# Designing a minibinder for acireductone dioxygenase

The target is acireductone dioxygenase from Schizosaccharomyces pombe.

Target sequence: MRAYIFQDEGDQRKPNDSKIEVSAEDLEAAKVSYRHHDGDLHTFADGLMKEYGFKNRDEVVVSRKGLGDRYDNMVKKFFEEHLHEDEEIRLILDGNGYFDVRSVDDRWVRIFVEKGDLIILPPGIYHRFTTTTDDYIHAMRLFHENPKWIALSRTDSTSEELDARKSYLNSIKKSVYV

Starting binder: RRPRRGEYYRIEAFNVDDIEDDDGGDYLRVYLTLKDPDDRVLDEETLLLNLRNPEDEQLLFNLLMHGIRFQ

Here is the predicted structure of the unmutated complex.
């Protein structure tokens, strides 16, 4: 697992690595799950669907080769900070990318993902996605239900009012201060 | 077409370099490849999207960002 505090260096697809490492325990505090599988990924996904109760899956390929001149604009759109009402589950089948998530103290944590990596983002966590300068990712997406075509920007005043957001904030609760 | 149990789509979009451009059009072709649990191709649908059309641009974004919705 490769996760660190993000340091903006102007190009979202570069490592932007502050050299401040983020542990698996820090990700778990934010309710972000990470696993890695070195075997057959479709077999692994079949097991995941039973273990977590996912009902559907699909695959997506995002590449500069495919999208051509439209690639840069599309990847910029993926990189807008947002949240969803549902879990986001991605298993990387090929290529690589970065998932940036907000830590419990609201810093950007950059998570490098590549073939065999499974990442699960809880509902209500602010996050964003980008490919690397390799400009290619092939990912499996897993769903509990028919996907919603809804992403709420952090700058949208309604995102903080969602039940999913409120539940997420409660789930990372600061029980030390009770 | 809604996938049956164990079937799933793979989504990939390509520039339309192999089609002569319309004046003012901004075209992409989206491939929706239906596969069985053994990763065999069962069917393939294509969408020709014009990204100057806001509805087509939003559809492309939703497919790439979120996934396929079945009604």
């Amino acid at each position: 697992m490769r996760a660190y505090i993000f340091q903006d260096e102007g190009d979202q697809r570069k490592p932007n690595d502050s050299k401040i490492e983020v542990s698996a325990e820090d990700l778990e505090a934010a309710k972000v799950s990470y696993r890695h599988h070195d075997g057959d990924l479709h077999t692994f996904a079949d097991g995941l669907m039973k273990e977590y109760g996912f009902k559907n899956r699909d695959e997506v390929v995002v590449s500069r080769k495919g999208l051509g001149d439209r690639y840069d604009n599309m990847v910029k759109k993926f990189f807008e900070e947002h949240l969803h009402e549902d879990e986001e589950i991605r298993l990387i089948l090929d290529g690589n990318g970065y998932f940036d998530v907000r830590s419990v103290d609201d810093r950007w944590v950059r998570i490098f993902v590549e073939k065999g990596d499974l990442i699960i983002l809880p509902p209500g966590i602010y996050h964003r996605f980008t490919t690397t300068t390799d400009d290619y990712i092939h990912a499996m997406r897993l769903f509990h239900e028919n996907p919603k075509w809804i992403a709420l920007s952090r700058t949208d005043s309604t995102s903080e009012e969602l039940d999913a957001r409120k539940s997420y904030l409660n789930s990372i609760k600061k029980s030390v201060y009770v | 077409r809604r996938p049956r149990r164990g079937e799933y789509y793979r989504i990939e979009a390509f520039n339309v370099d192999d089609i002569e451009d319309d004046d003012g059009g901004d075209y992409l072709r989206v491939y929706l490849t239906l596969k069985d649990p053994d990763d065999r191709v069962l069917d393939e649908e294509t969408l020709l999207l014009n990204l100057r059309n806001p509805e087509d641009e939003q559809l492309l974004f939703n497919l790439l960002m979120h996934g396929i919705r079945f009604q």

Nothing here has been measured at the bench: all structures and effects on binding are a model's predictions.

## The first strand and the helix

Problem: In the starting binder, the first incumbent, strand residue N15 hydrogen-bonds to target G66 and R70, while the backbone of loop residue G67 bonds to target W149. What does N15->W/G67->L do?

Solution: The pair is predicted to be harmless but no better, so the incumbent stays. W15 keeps the backbone bond and lies against target R70, and L67 meets target H82. The new contacts may simply offset the lost bonds.

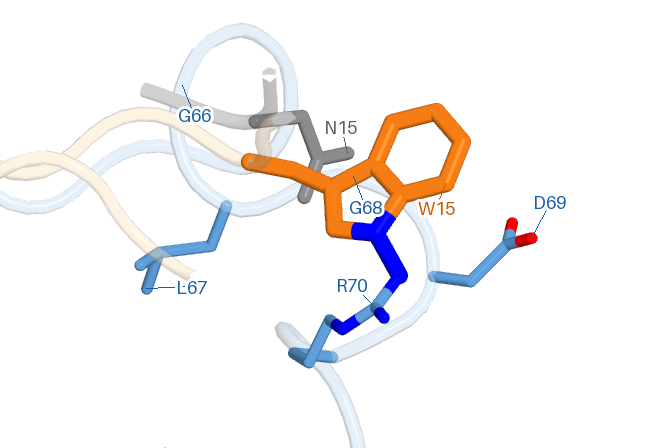
N15->W beside target G66 to R70, with the old side chain gray, the new one orange and target residues blue. In every panel, a dashed line is a polar contact in that particular model; the description keeps to bonds found in a majority of the models.

Problem: Binder N15 bonds to target G66 backbone to backbone. What happens with N15->P alone?

Solution: By the model, binding is about as likely as before, and the candidate is set aside. Proline has no amide hydrogen to donate and loses the bonds to target G66 and R70, though it still touches G66. Neither bond seems essential.

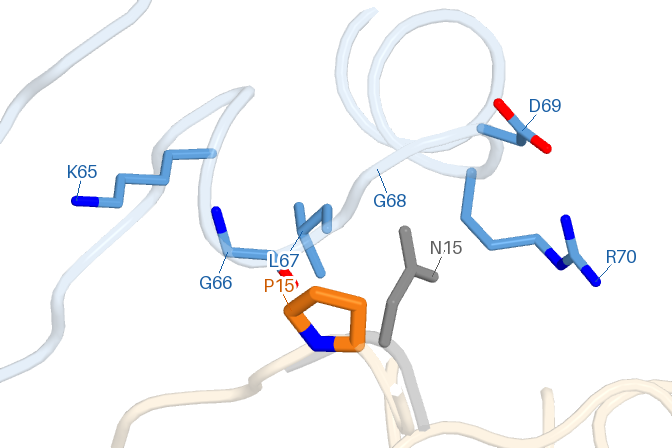
N15->P beside target K65 to R70.

Problem: N62, on the binder's helix, rests against target W149. How does N62->F fare?

Solution: The substitution is predicted to be neutral and is not kept. F62 touches the same tryptophan while binder L59 and G67 lose their contacts with it, so the ring may only trade one interaction for others.

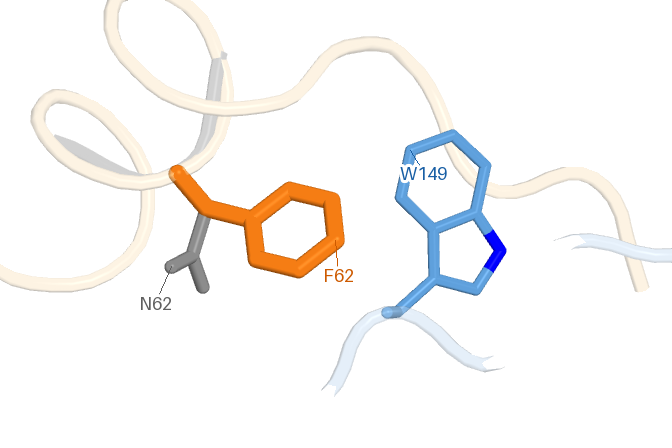
N62->F beside target W149.

Problem: Binder loop residue L51 touches target R70, and helix residue L64 nestles among target L67, M74 and F78. What follows from L51->Q/L64->V?

Solution: This candidate is less likely to bind, by the model, and is dropped. Q51 still touches target R70. V64 keeps its backbone bond to target R141 but reaches only F78 of the three hydrophobic residues. Valine is probably too short, although the two substitutions are not tested separately.

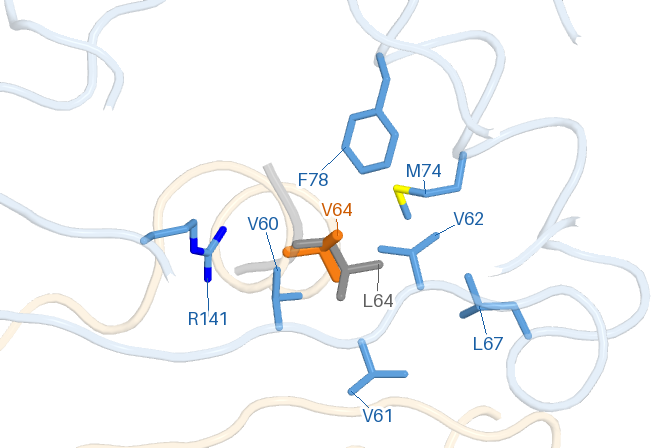
L64->V among target V60, L67, M74, F78 and R141.

Problem: Y9, in the binder's first strand, pairs its backbone with target E59. What is the effect of Y9->K?

Solution: It is predicted to be harmful, so tyrosine stays. K9 keeps the backbone pairing, and its own contacts do not explain the result. Binder N15 and L51 lose contacts with target R70, perhaps because tyrosine helps support the binder's shape.

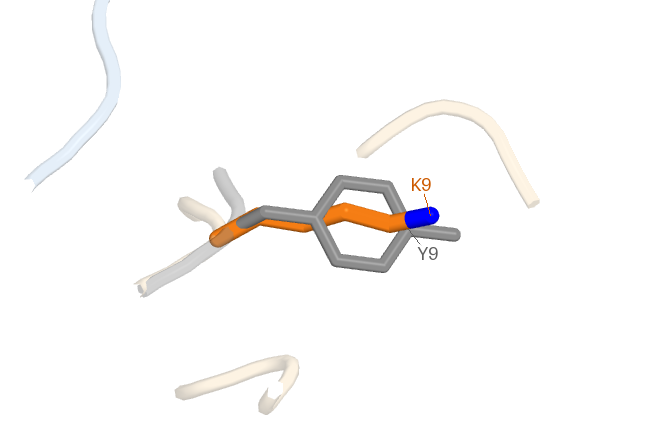
Y9->K, with no target residue close enough to be drawn.

Problem: Binder I11 pairs with the backbone of target E59 and V61, and the backbone of F70, in the binder's tail, bonds to target N146. What about I11->Y/F70->N?

Solution: The model finds the pair harmless, without a gain, and the incumbent remains. Y11 preserves the pairing and also touches target D58, while N70 has no steady partner. A backbone interaction can plausibly accommodate either strand-friendly side chain at position 11.

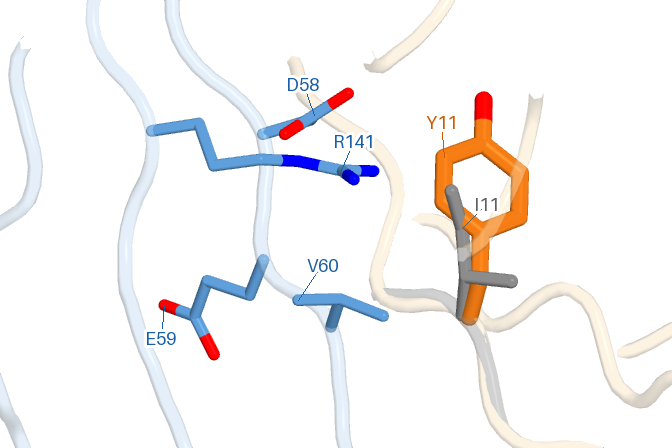
I11->Y near target D58, E59, V60 and R141.

Problem: Binder E12 touches target V61, loop residue G24 has no steady partner, N62 meets target W149, and the backbone of L63 bonds to target R141. How does E12->D/G24->D/N62->Y/L63->I compare?

Solution: Binding becomes less likely, by the model, and none of the four is kept. Those direct contacts persist, but binder M65 loses its backbone bond to target R90. Aspartate generally suits strands poorly, and isoleucine suits helices less than leucine, so backbone strain is a possible cause.

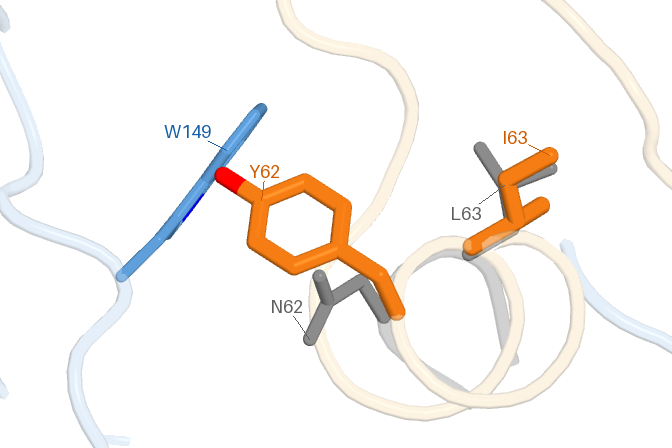
L63->I and N62->Y beside target W149.

Problem: On the binder's helix, F61 touches target K77 and F78, L64 sits in the hydrophobic patch, and H66 meets target W149 and A151. Binder F70 bonds to target N146. What comes of F61->D/L64->M/H66->Y/F70->S?

Solution: Together they are predicted to be neutral, leaving the incumbent in place. D61 forms a salt bridge with target K77, M64 touches target V60 and M74, Y66 adds target H84, and S70 meets target W149. Methionine may supply reach that valine lacks, though gains and losses could be cancelling.

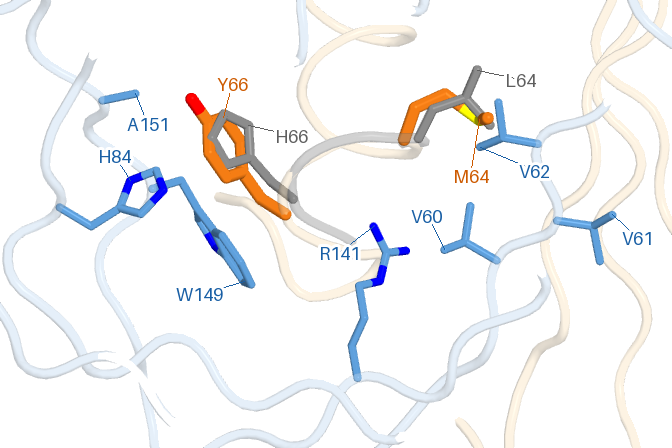
H66->Y and L64->M near target V60, H84, R141, W149 and A151.

## Strands and loops around target G66 to R70

Problem: Binder loop residue D26 forms a salt bridge with target R70. What does D26->E change?

Solution: It is predicted to be slightly helpful, and this candidate becomes the incumbent. E26 lies against target R70. Its extra methylene probably lets it settle along the arginine while retaining a complementary charge.

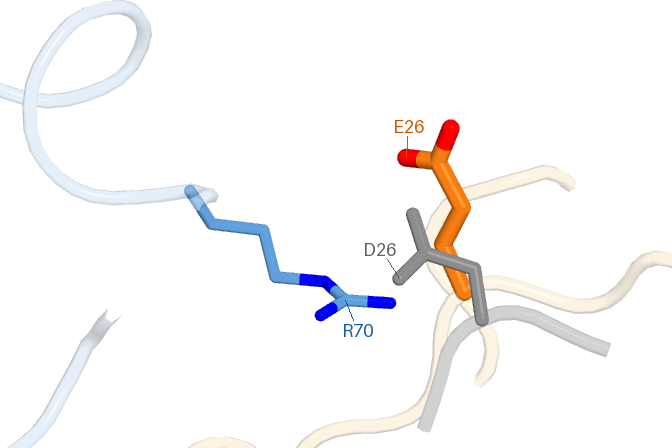
D26->E beside target R70.

Problem: In the binder's first strand, R10 touches target E59, A13 grazes target G66 and L67, and N15 bonds to target G66. Binder loop residue R52 has no steady partner. Where does R10->V/A13->T/N15->P/R52->N lead?

Solution: The candidate is slightly more likely to bind, by the model, and all four substitutions carry forward. V10 still touches target E59, T13 bonds to the target G66 backbone and contacts L67, and N52 bonds to target R70. P15 rests on target G66, whose backbone now pairs with binder F14. Since proline alone was neutral earlier, the gain may come from the new hydrogen bonds or from less positive charge near target R70.

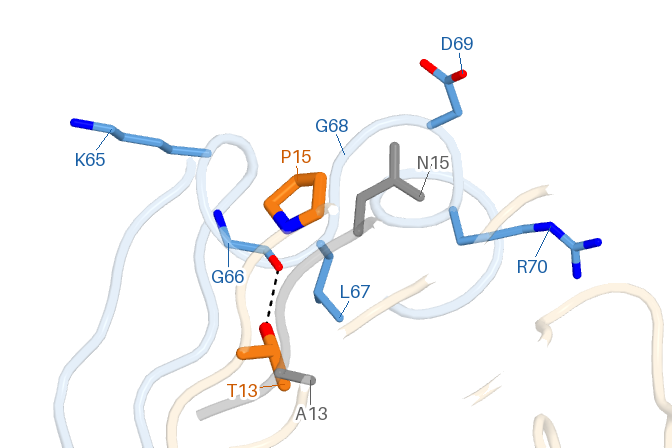
N15->P and A13->T beside target K65 to R70.

Problem: Binder F14 now pairs with target G66, L51 touches target R70 and bonds to it through the backbone, and tail residue R69 meets target W149. What results from F14->E/L51->M/R69->N?

Solution: A slightly helpful effect is predicted, making this the new incumbent. E14 and M51 preserve their predecessors' contacts, while N69 only brushes target W149. The contacts offer no clear explanation for the gain.

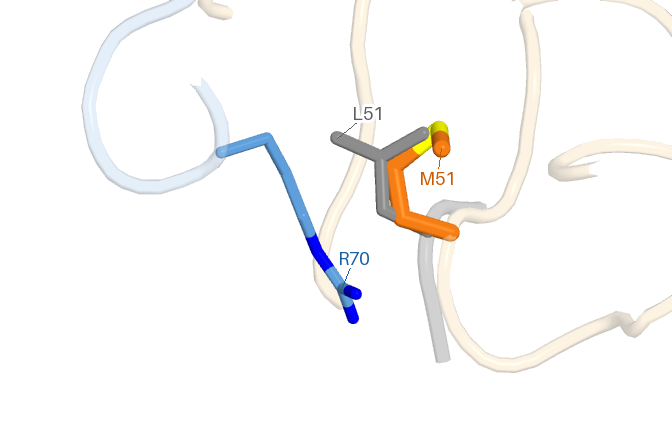
L51->M beside target R70.

Problem: Binder Y8 bonds to target H42 and touches R57 and E59. Binder I11 pairs with target E59 and V61 and touches V60, E14 pairs with target G66, and G67 skims target D58, R141 and W149. What does Y8->H/I11->D/E14->T/G67->Y do?

Solution: The set is predicted to be very harmful and is discarded. The model cannot place the binder reliably, so no new contacts can be read. Aspartate at position 11, where isoleucine and tyrosine are both tolerated, may disrupt strand pairing by putting negative charge near target V60, D58 and E59. The other substitutions could also contribute.

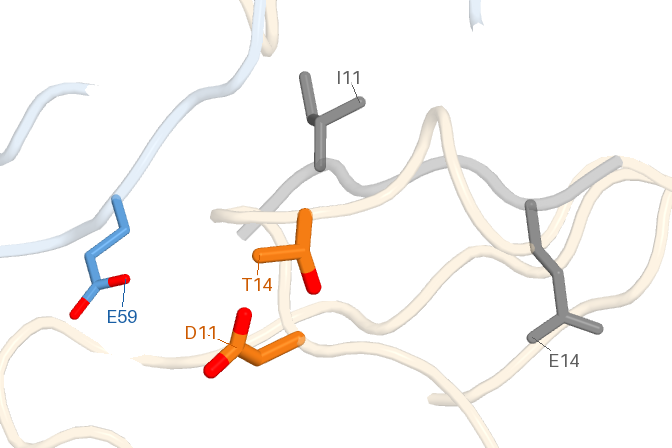
I11->D and E14->T with target E59, the old binder laid onto the new pose.

## The second strand

Problem: L28, in the binder's second strand, touches target L67 and R70, while loop residue D39 only grazes target H42. How does L28->I/D39->G turn out?

Solution: By the model, this candidate is more likely to bind, and it replaces the incumbent. I28 keeps both partners and G39 has no steady one. Binder P15 gains contact with target G68, and Y8 loses its bond to target H42. Isoleucine may steady the strand, or glycine may relax the loop, but neither can be credited alone.

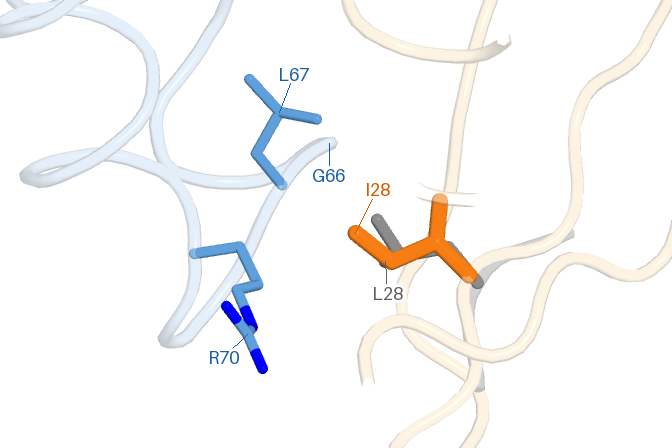
L28->I near target G66, L67 and R70.

Problem: Binder I28 lies against target L67 and R70. What happens with I28->Y?

Solution: The substitution is predicted to be harmless but brings no advantage, so isoleucine stays. Y28 keeps both contacts and hydrogen-bonds to the backbone of both residues. Binder T13 and P15 lose contacts with target L67 and G68 respectively, which may cancel the benefit.

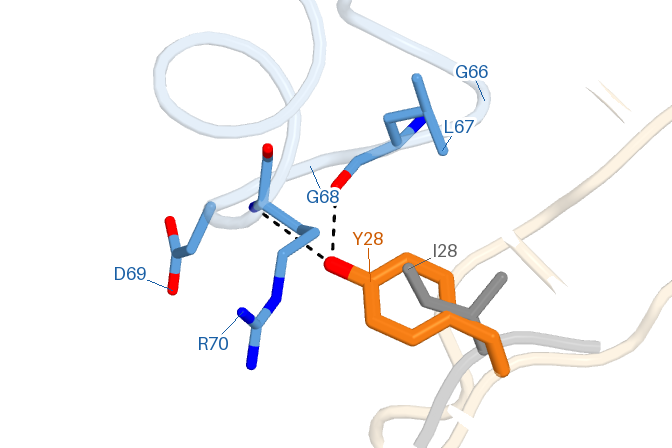
I28->Y beside target G66 to R70.

## The whole interface

The best design carries R10->V/A13->T/F14->E/N15->P/D26->E/L28->I/D39->G/L51->M/R52->N/R69->N and, by the model, is far more likely to bind than the start.

Final binder: RRPRRGEYYVIETEPVDDIEDDDGGEYIRVYLTLKDPDGRVLDEETLLLNMNNPEDEQLLFNLLMHGINFQ

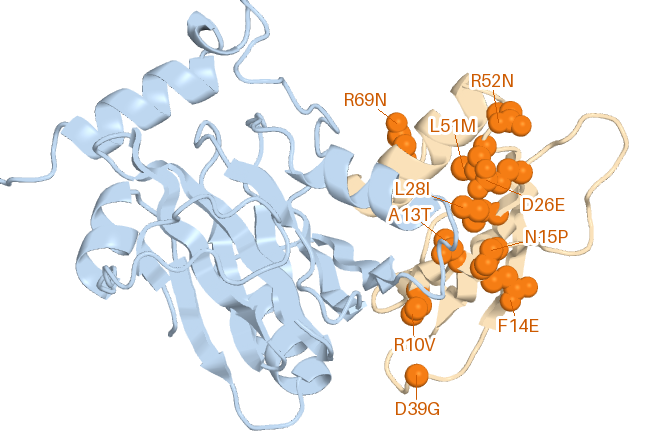
The final complex, with the target pale blue, the binder pale orange and side chains that differ from the start as orange spheres.

The predictions favor a binder strand that pairs with target E59, V61 and G66 through the backbone at positions 9, 11 and 14. Tyrosine suits position 9, and isoleucine or tyrosine suits 11. Around target L67 and R70, they favor a mix of polar and nonpolar binder residues: hydrogen-bonding T13 and N52, acidic E26, and hydrophobic I28 and M51.

On the binder's helix, the favored design sets L60, F61, L64 and M65 against the surface formed by target L67, M74, F78 and H82. Binder E57 forms salt bridges with target R70 and K77, H66 meets target W149, and the helix backbone bonds to target R90 and R141. Position 64 appears to need a long nonpolar side chain such as leucine or methionine.

The predictions argue against lysine at binder position 9. Less certainly, because these substitutions come only in groups, they also disfavor valine at 64 and aspartate within the pairing strand.